A minibinder for Q56419, variant by variant

The target was the protein with UniProt accession Q56419: MEGRTLEEVQEEVFKRHGVLVPKKELEDLAKALEEAGLLLTEKVEARLKEEEEKLKRERPMRLAGLSYPEGEREARAFLEAFRASYPGEGEEARVLLMPHLEPSRVPEVYGAALAALEKTPPPERIYLVGVAHRPLKEKAAALPVPFQTPFGPALPDLPALQALDALLPFELFNTPLAFREEHSLELPLFFLKGRFPEARVLPLLVARRSPELGEALKVVLRDFPGLLVLAVDLSHVGPRFGDTPLTRTLAEEARRRDLGFLERLAEGEPEAALAFLGANPTRIDGVEVVASLLPLLRERKGKVLAHRLDLEAPTLSAVGAGTLVL

The starting design was an 85-residue minibinder with three helices: SPEALEFLKLFIESLKREIAEVKKALKEGDPEKLEEKLKELERLVEGLMKAVLIAKGDAEALKKLAREIQKLKEEIEKLKKELEK

The site centered on a target loop running from His133 to Lys137, which met the binder's second and third helices. The backbones of binder Val52, Leu53 and Ala55 all formed hydrogen bonds to target Arg134. To one side, the first helix rested on a patch of target leucines. To the other lay more polar target residues, including Arg208, Arg240 and Asp285.

All structures and outcomes here were computed, and none was measured in an experiment. Each variant was made from the best design so far and compared with it.

The first variant combined Leu53 to Glu with Ala66 to Glu, and its predicted binding was far worse than that of the starting design. Binder Leu53, in the second helix, had nestled among target Pro135, Thr175, Leu177 and Ala178, while binder Ala66, in the third, lay against target Arg134 and Pro135. Afterward the binder could not be placed reliably. Burying charges at these close contacts was probably costly, though the two substitutions were not tested apart. Neither was kept.

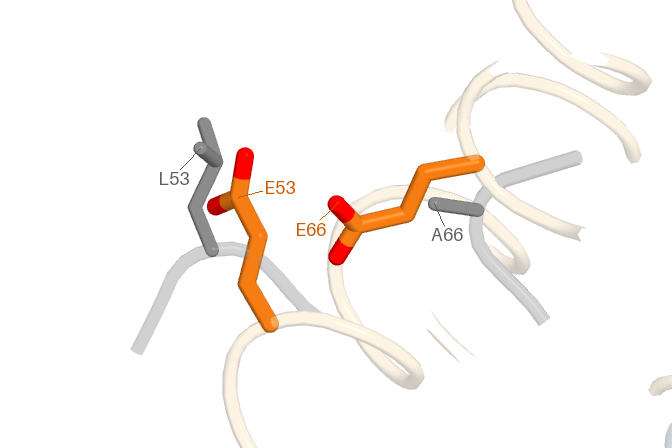
Binder Leu53 to Glu and Ala66 to Glu, with old side chains gray and new ones orange; target residues, where a close-up includes them, are blue. Each close-up shows one of several predicted models, with close polar atoms joined by dashes; a bond that most other predictions lack is treated as absent in the text.

Introduced into the binder, Phe7 to Tyr gave a predicted affinity that was severely compromised. From the first helix, the phenylalanine had touched target Leu29 and Leu33, but with tyrosine no convincing complex emerged. Tyrosine adds only a hydroxyl, which suggests that this greasy patch had no room or hydrogen-bonding partner for one. Phe7 stayed.

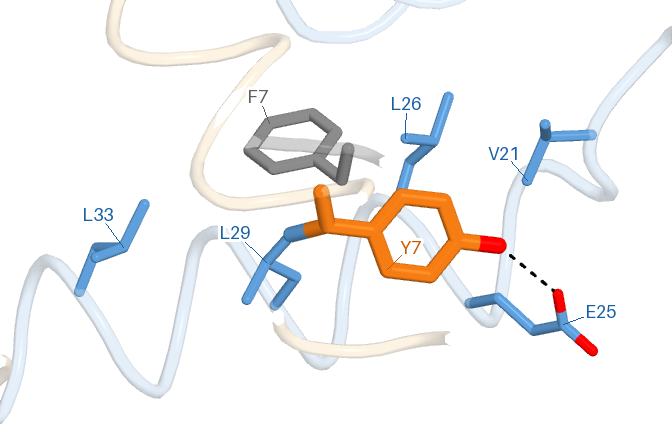
Binder Phe7 to Tyr, with target Val21, Glu25, Leu26, Leu29 and Leu33.

When introduced into this binder, Arg43 to Leu greatly impaired modelled binding. The arginine, in the second helix, had no consistent partner on the target, yet replacing it left the binder's position uncertain. The contacts do not explain this result, and the starting design remained the best so far.

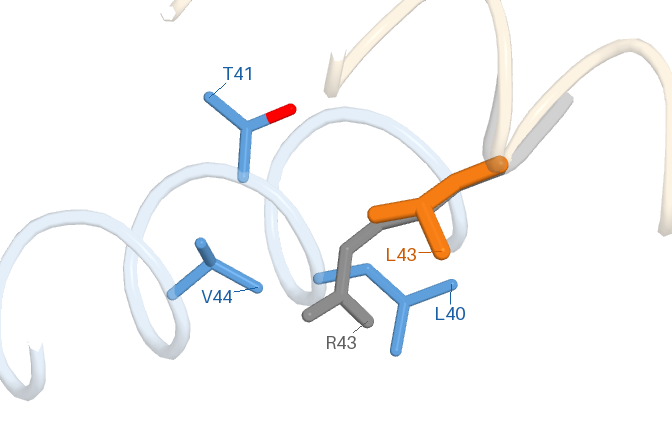
Binder Arg43 to Leu, overlaid with target Leu40, Thr41 and Val44.

According to the prediction, Met49 to Phe together with Gln70 to Glu made the binder better at holding the target. In the second helix, Phe49 kept the methionine's contacts with target Pro135, Leu136 and Lys137 and also reached Thr175. In the third, Glu70 stayed against target Arg208, now with a salt bridge, and touched Pro135. It bonded to the backbone of target Leu136, where the glutamine had bonded to that of Glu138.

Nearby, binder Arg67 gained hydrogen bonds to the target loop, and binder Lys71 no longer sat by the like charge of target Arg208, although binder Lys73 lost a hydrogen bond. Broader packing, better charge pairing or both may have helped. The pair was carried forward.

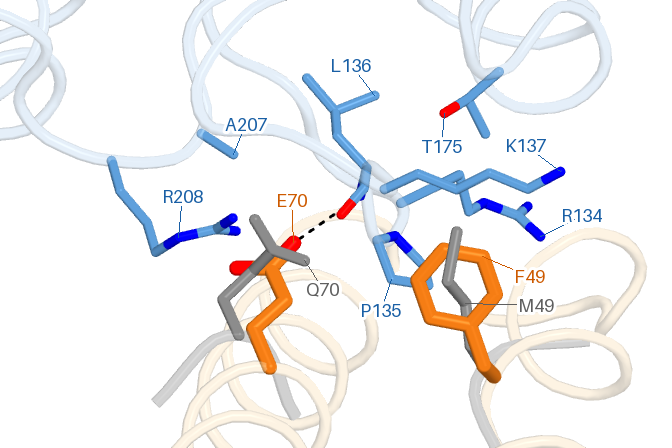
Binder Met49 to Phe and Gln70 to Glu, with target Arg134 through Lys137, Thr175, Ala207 and Arg208.

With Arg67 to Pro, computed binding went down sharply. The arginine had bonded to the backbone of target Ala132 and Arg134 and leaned on Ala207, whereas the variant had no well-defined place on the target. Proline cannot make those bonds, and it lacks the backbone NH needed within a helix, so it probably distorted the third helix too. It was dropped.

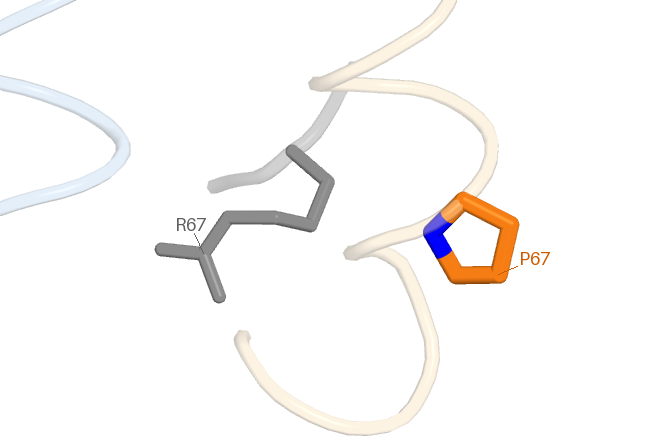
Binder Arg67 to Pro, with the two side chains overlaid.

For Asp58 to Glu, the predicted verdict on binding was strongly unfavorable. Binder Asp58, in the loop between the second and third helices, had formed a salt bridge with target Arg240. Glutamate preserved the charge, yet the modelled complex became unreliable. The shorter side chain may have suited the geometry of the bridge or of the turn itself, and it was retained.

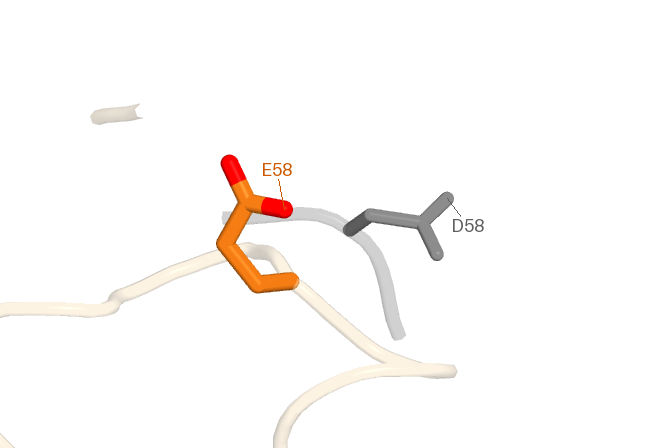
Binder Asp58 to Glu, with the two side chains overlaid.

Predicted binding after Lys64 to Thr was far worse than that of the best design so far. From the third helix, the lysine had donated a hydrogen bond to the backbone of target Phe241. With threonine, the binder's placement was too doubtful to read contacts from. This short, branched residue probably could not reach as far, and it is also less comfortable in a helix. Lys64 stayed.

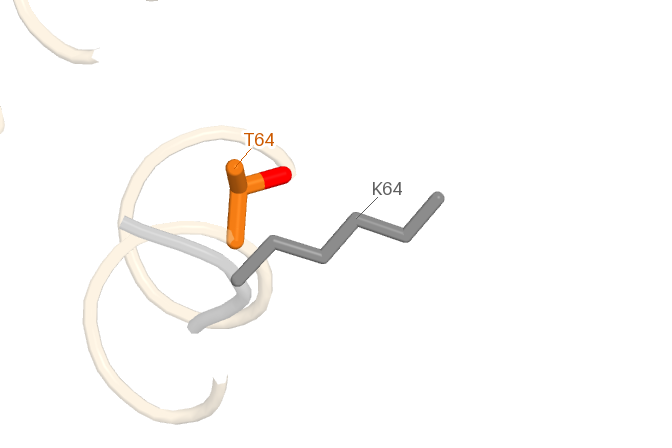
A close-up of binder Lys64 to Thr.

Introducing Ile54 to Tyr gave a computed affinity that was roughly conserved. At the end of the second helix, the isoleucine had touched target Leu48 and bonded through its backbone to target Arg180. Tyrosine kept both interactions and spread onto target Gly37, Val44 and Arg47. Elsewhere, binder Lys50 gained a salt bridge with target Glu45, while binder Leu8 left target Leu38. With no clear net benefit, the substitution was not adopted.

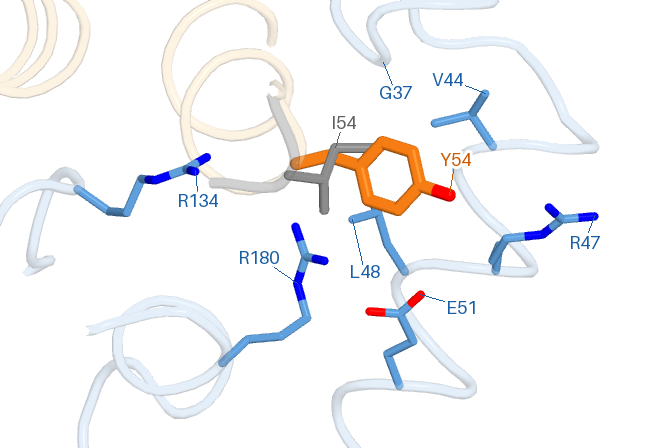
Binder Ile54 to Tyr, with target residues including Gly37, Val44, Arg47, Leu48 and Arg180.

When introduced at the same position, Ile54 to Trp had essentially no effect on modelled binding. Tryptophan covered the same target residues as tyrosine and extended to Glu51 and Leu177. However, binder Phe49, Leu53 and Arg67 each lost a contact on or near the central target loop, which may have offset the gain. The position seemed to tolerate large rings without rewarding them, and Ile54 remained.

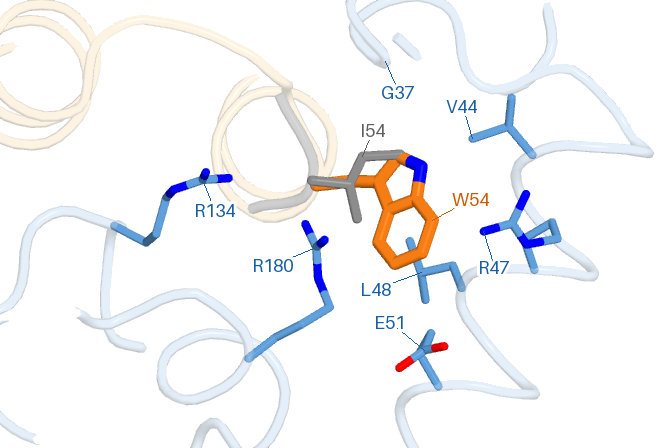
Binder Ile54 to Trp, with target residues including Val44, Arg47, Leu48, Glu51 and Arg180.

According to the prediction, Ser14 to Leu made the binder better at holding the target. The serine, in the first helix, had only grazed target His17, whereas leucine settled against target Glu12. The backbone bond from binder Ile54 to target Arg180 was lost. Leucine can lie along the nonpolar stretch of a glutamate and favors helices more than serine does, and either property might account for the gain. Leu14 joined the best design so far.

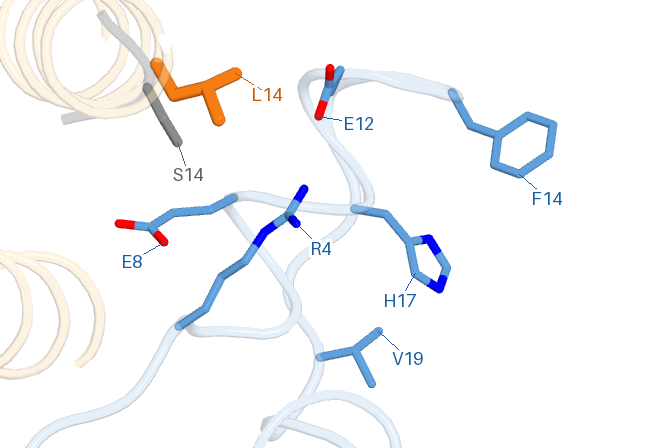
Binder Ser14 to Leu, with target Arg4, Glu8, Glu12, Phe14, His17 and Val19.

With Lys63 to Val, expected binding fell steeply. This third-helix lysine had lain against target Val131 and His133, shared a backbone-to-backbone hydrogen bond with His133 and formed a salt bridge with Asp285. Valine kept only the packing against His133. The binder shifted, its Glu60 lost a hydrogen bond to that histidine, and its Glu3 approached the like charges of target Glu7 and Glu11. Both length and positive charge appeared to matter, and Lys63 was kept.

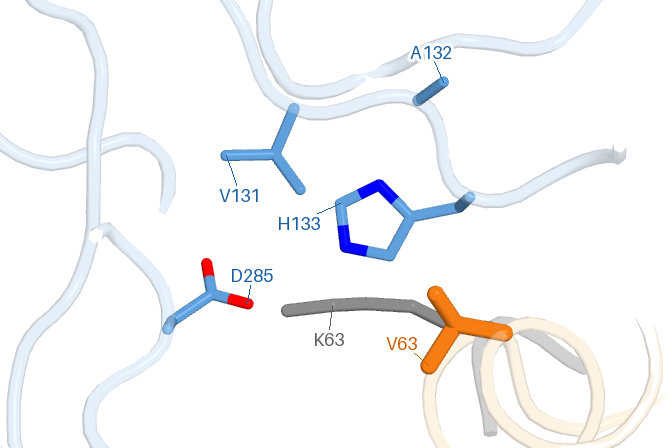
Binder Lys63 to Val, with target Val131, Ala132, His133 and Asp285.

For Ala59 to Pro, the computed verdict on binding was favorable. The alanine had touched target His133, and proline added target His183 as the binder adjusted its position. Unlike position 67, position 59 sat at the very start of the third helix, where proline fits well because no backbone NH is needed. It may have stiffened the turn while adding contact surface, and it was carried forward.

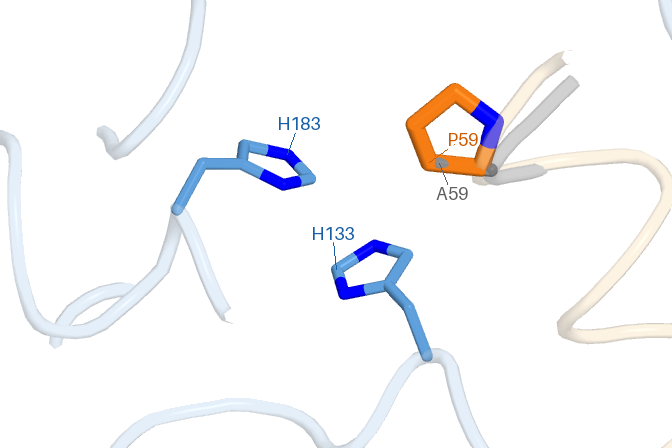
Binder Ala59 to Pro, with target His133 and His183.

Predicted binding after Leu53 to Val was far worse than that of the best design so far. Leucine had fitted among target Pro135, Thr175, Leu177 and Ala178, with its backbone bonded to Arg134, but valine yielded no trustworthy arrangement. Since valine is also nonpolar, the site probably depended on leucine's reach and shape, or on its stronger preference for a helix. Leu53 stayed.

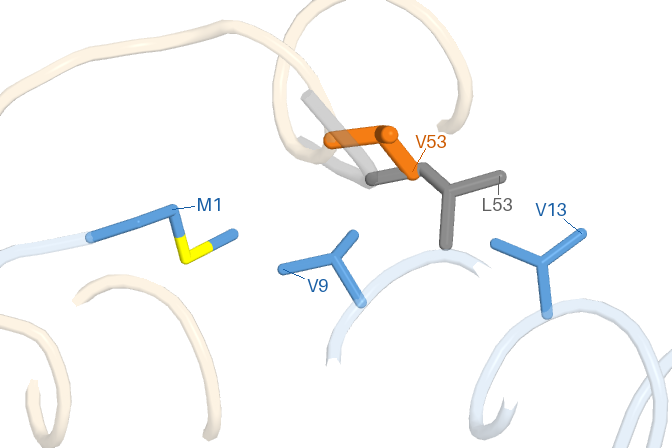
Binder Leu53 to Val, overlaid with target Met1, Val9 and Val13.

Introduced together, Glu3 to Gln and Glu70 to Tyr gave a predicted affinity that was slightly improved. Binder position 3, in the first helix, had no lasting target contact before or after. Tyr70 gave up the salt bridge with target Arg208 but still lay against it and Pro135, kept the bond to the Leu136 backbone and added Ala207. The binder shifted, and its Arg67 lost its hydrogen bonds to the target loop. The small gain could reflect aromatic packing or the removal of a negative charge at position 3. Both substitutions were kept.

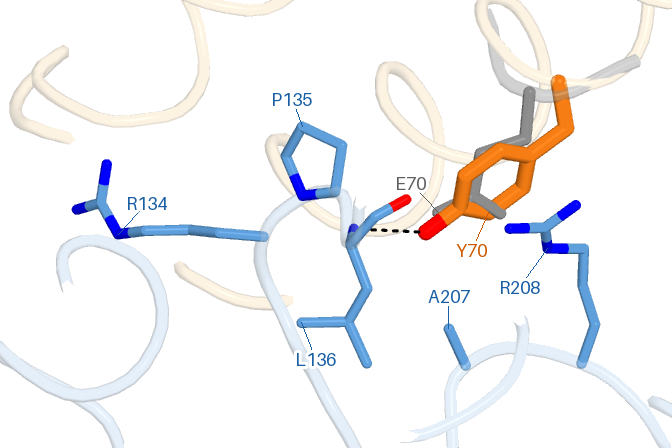
Binder Glu70 to Tyr, with target Arg134, Pro135, Leu136, Ala207 and Arg208.

That variant was the best overall, with a confidently modelled interface and predicted binding far better than at the start. It carried Glu3 to Gln, Ser14 to Leu, Met49 to Phe, Ala59 to Pro and Gln70 to Tyr: SPQALEFLKLFIELLKREIAEVKKALKEGDPEKLEEKLKELERLVEGLFKAVLIAKGDPEALKKLAREIYKLKEEIEKLKKELEK

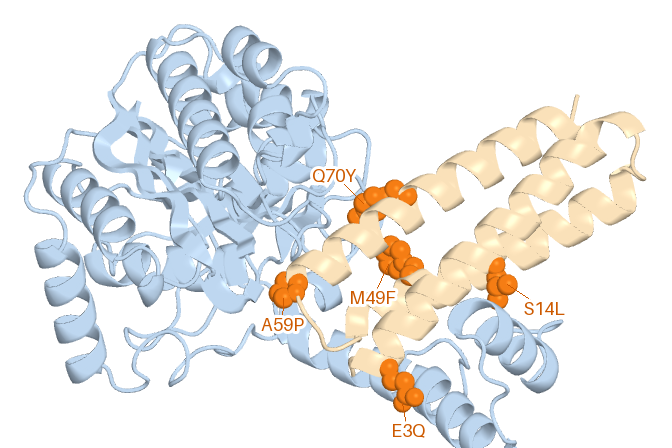
The final complex, with the target pale blue, the binder pale orange and side chains that differ from the start as orange spheres.

Against this target, the predictions favored a binder that surrounded the loop from His133 to Lys137. The backbones of binder positions 52, 53 and 55 held target Arg134, with leucine at 53 and a small alanine at 66 supplying close nonpolar contacts. Aromatic rings at 49 and 70 suited the loop, though each arrived alongside another substitution. On the polar side, the favored binder had aspartate at 58 for target Arg240, proline at 59 against two target histidines, and long lysines at 63 and 64 for target Asp285 and Phe241. Binder Glu60 added hydrogen bonds but was never varied. The first helix did best with phenylalanine at 7 and leucine at 14.

The predictions argued against a hydroxyl on the ring at binder position 7, paired glutamates at 53 and 66, proline inside the third helix, and short branched residues at 53, 63 or 64. They also disfavored glutamate at 58 and, for unclear reasons, leucine at 43. Extra bulk at 54 touched more of the target but brought no predicted advantage.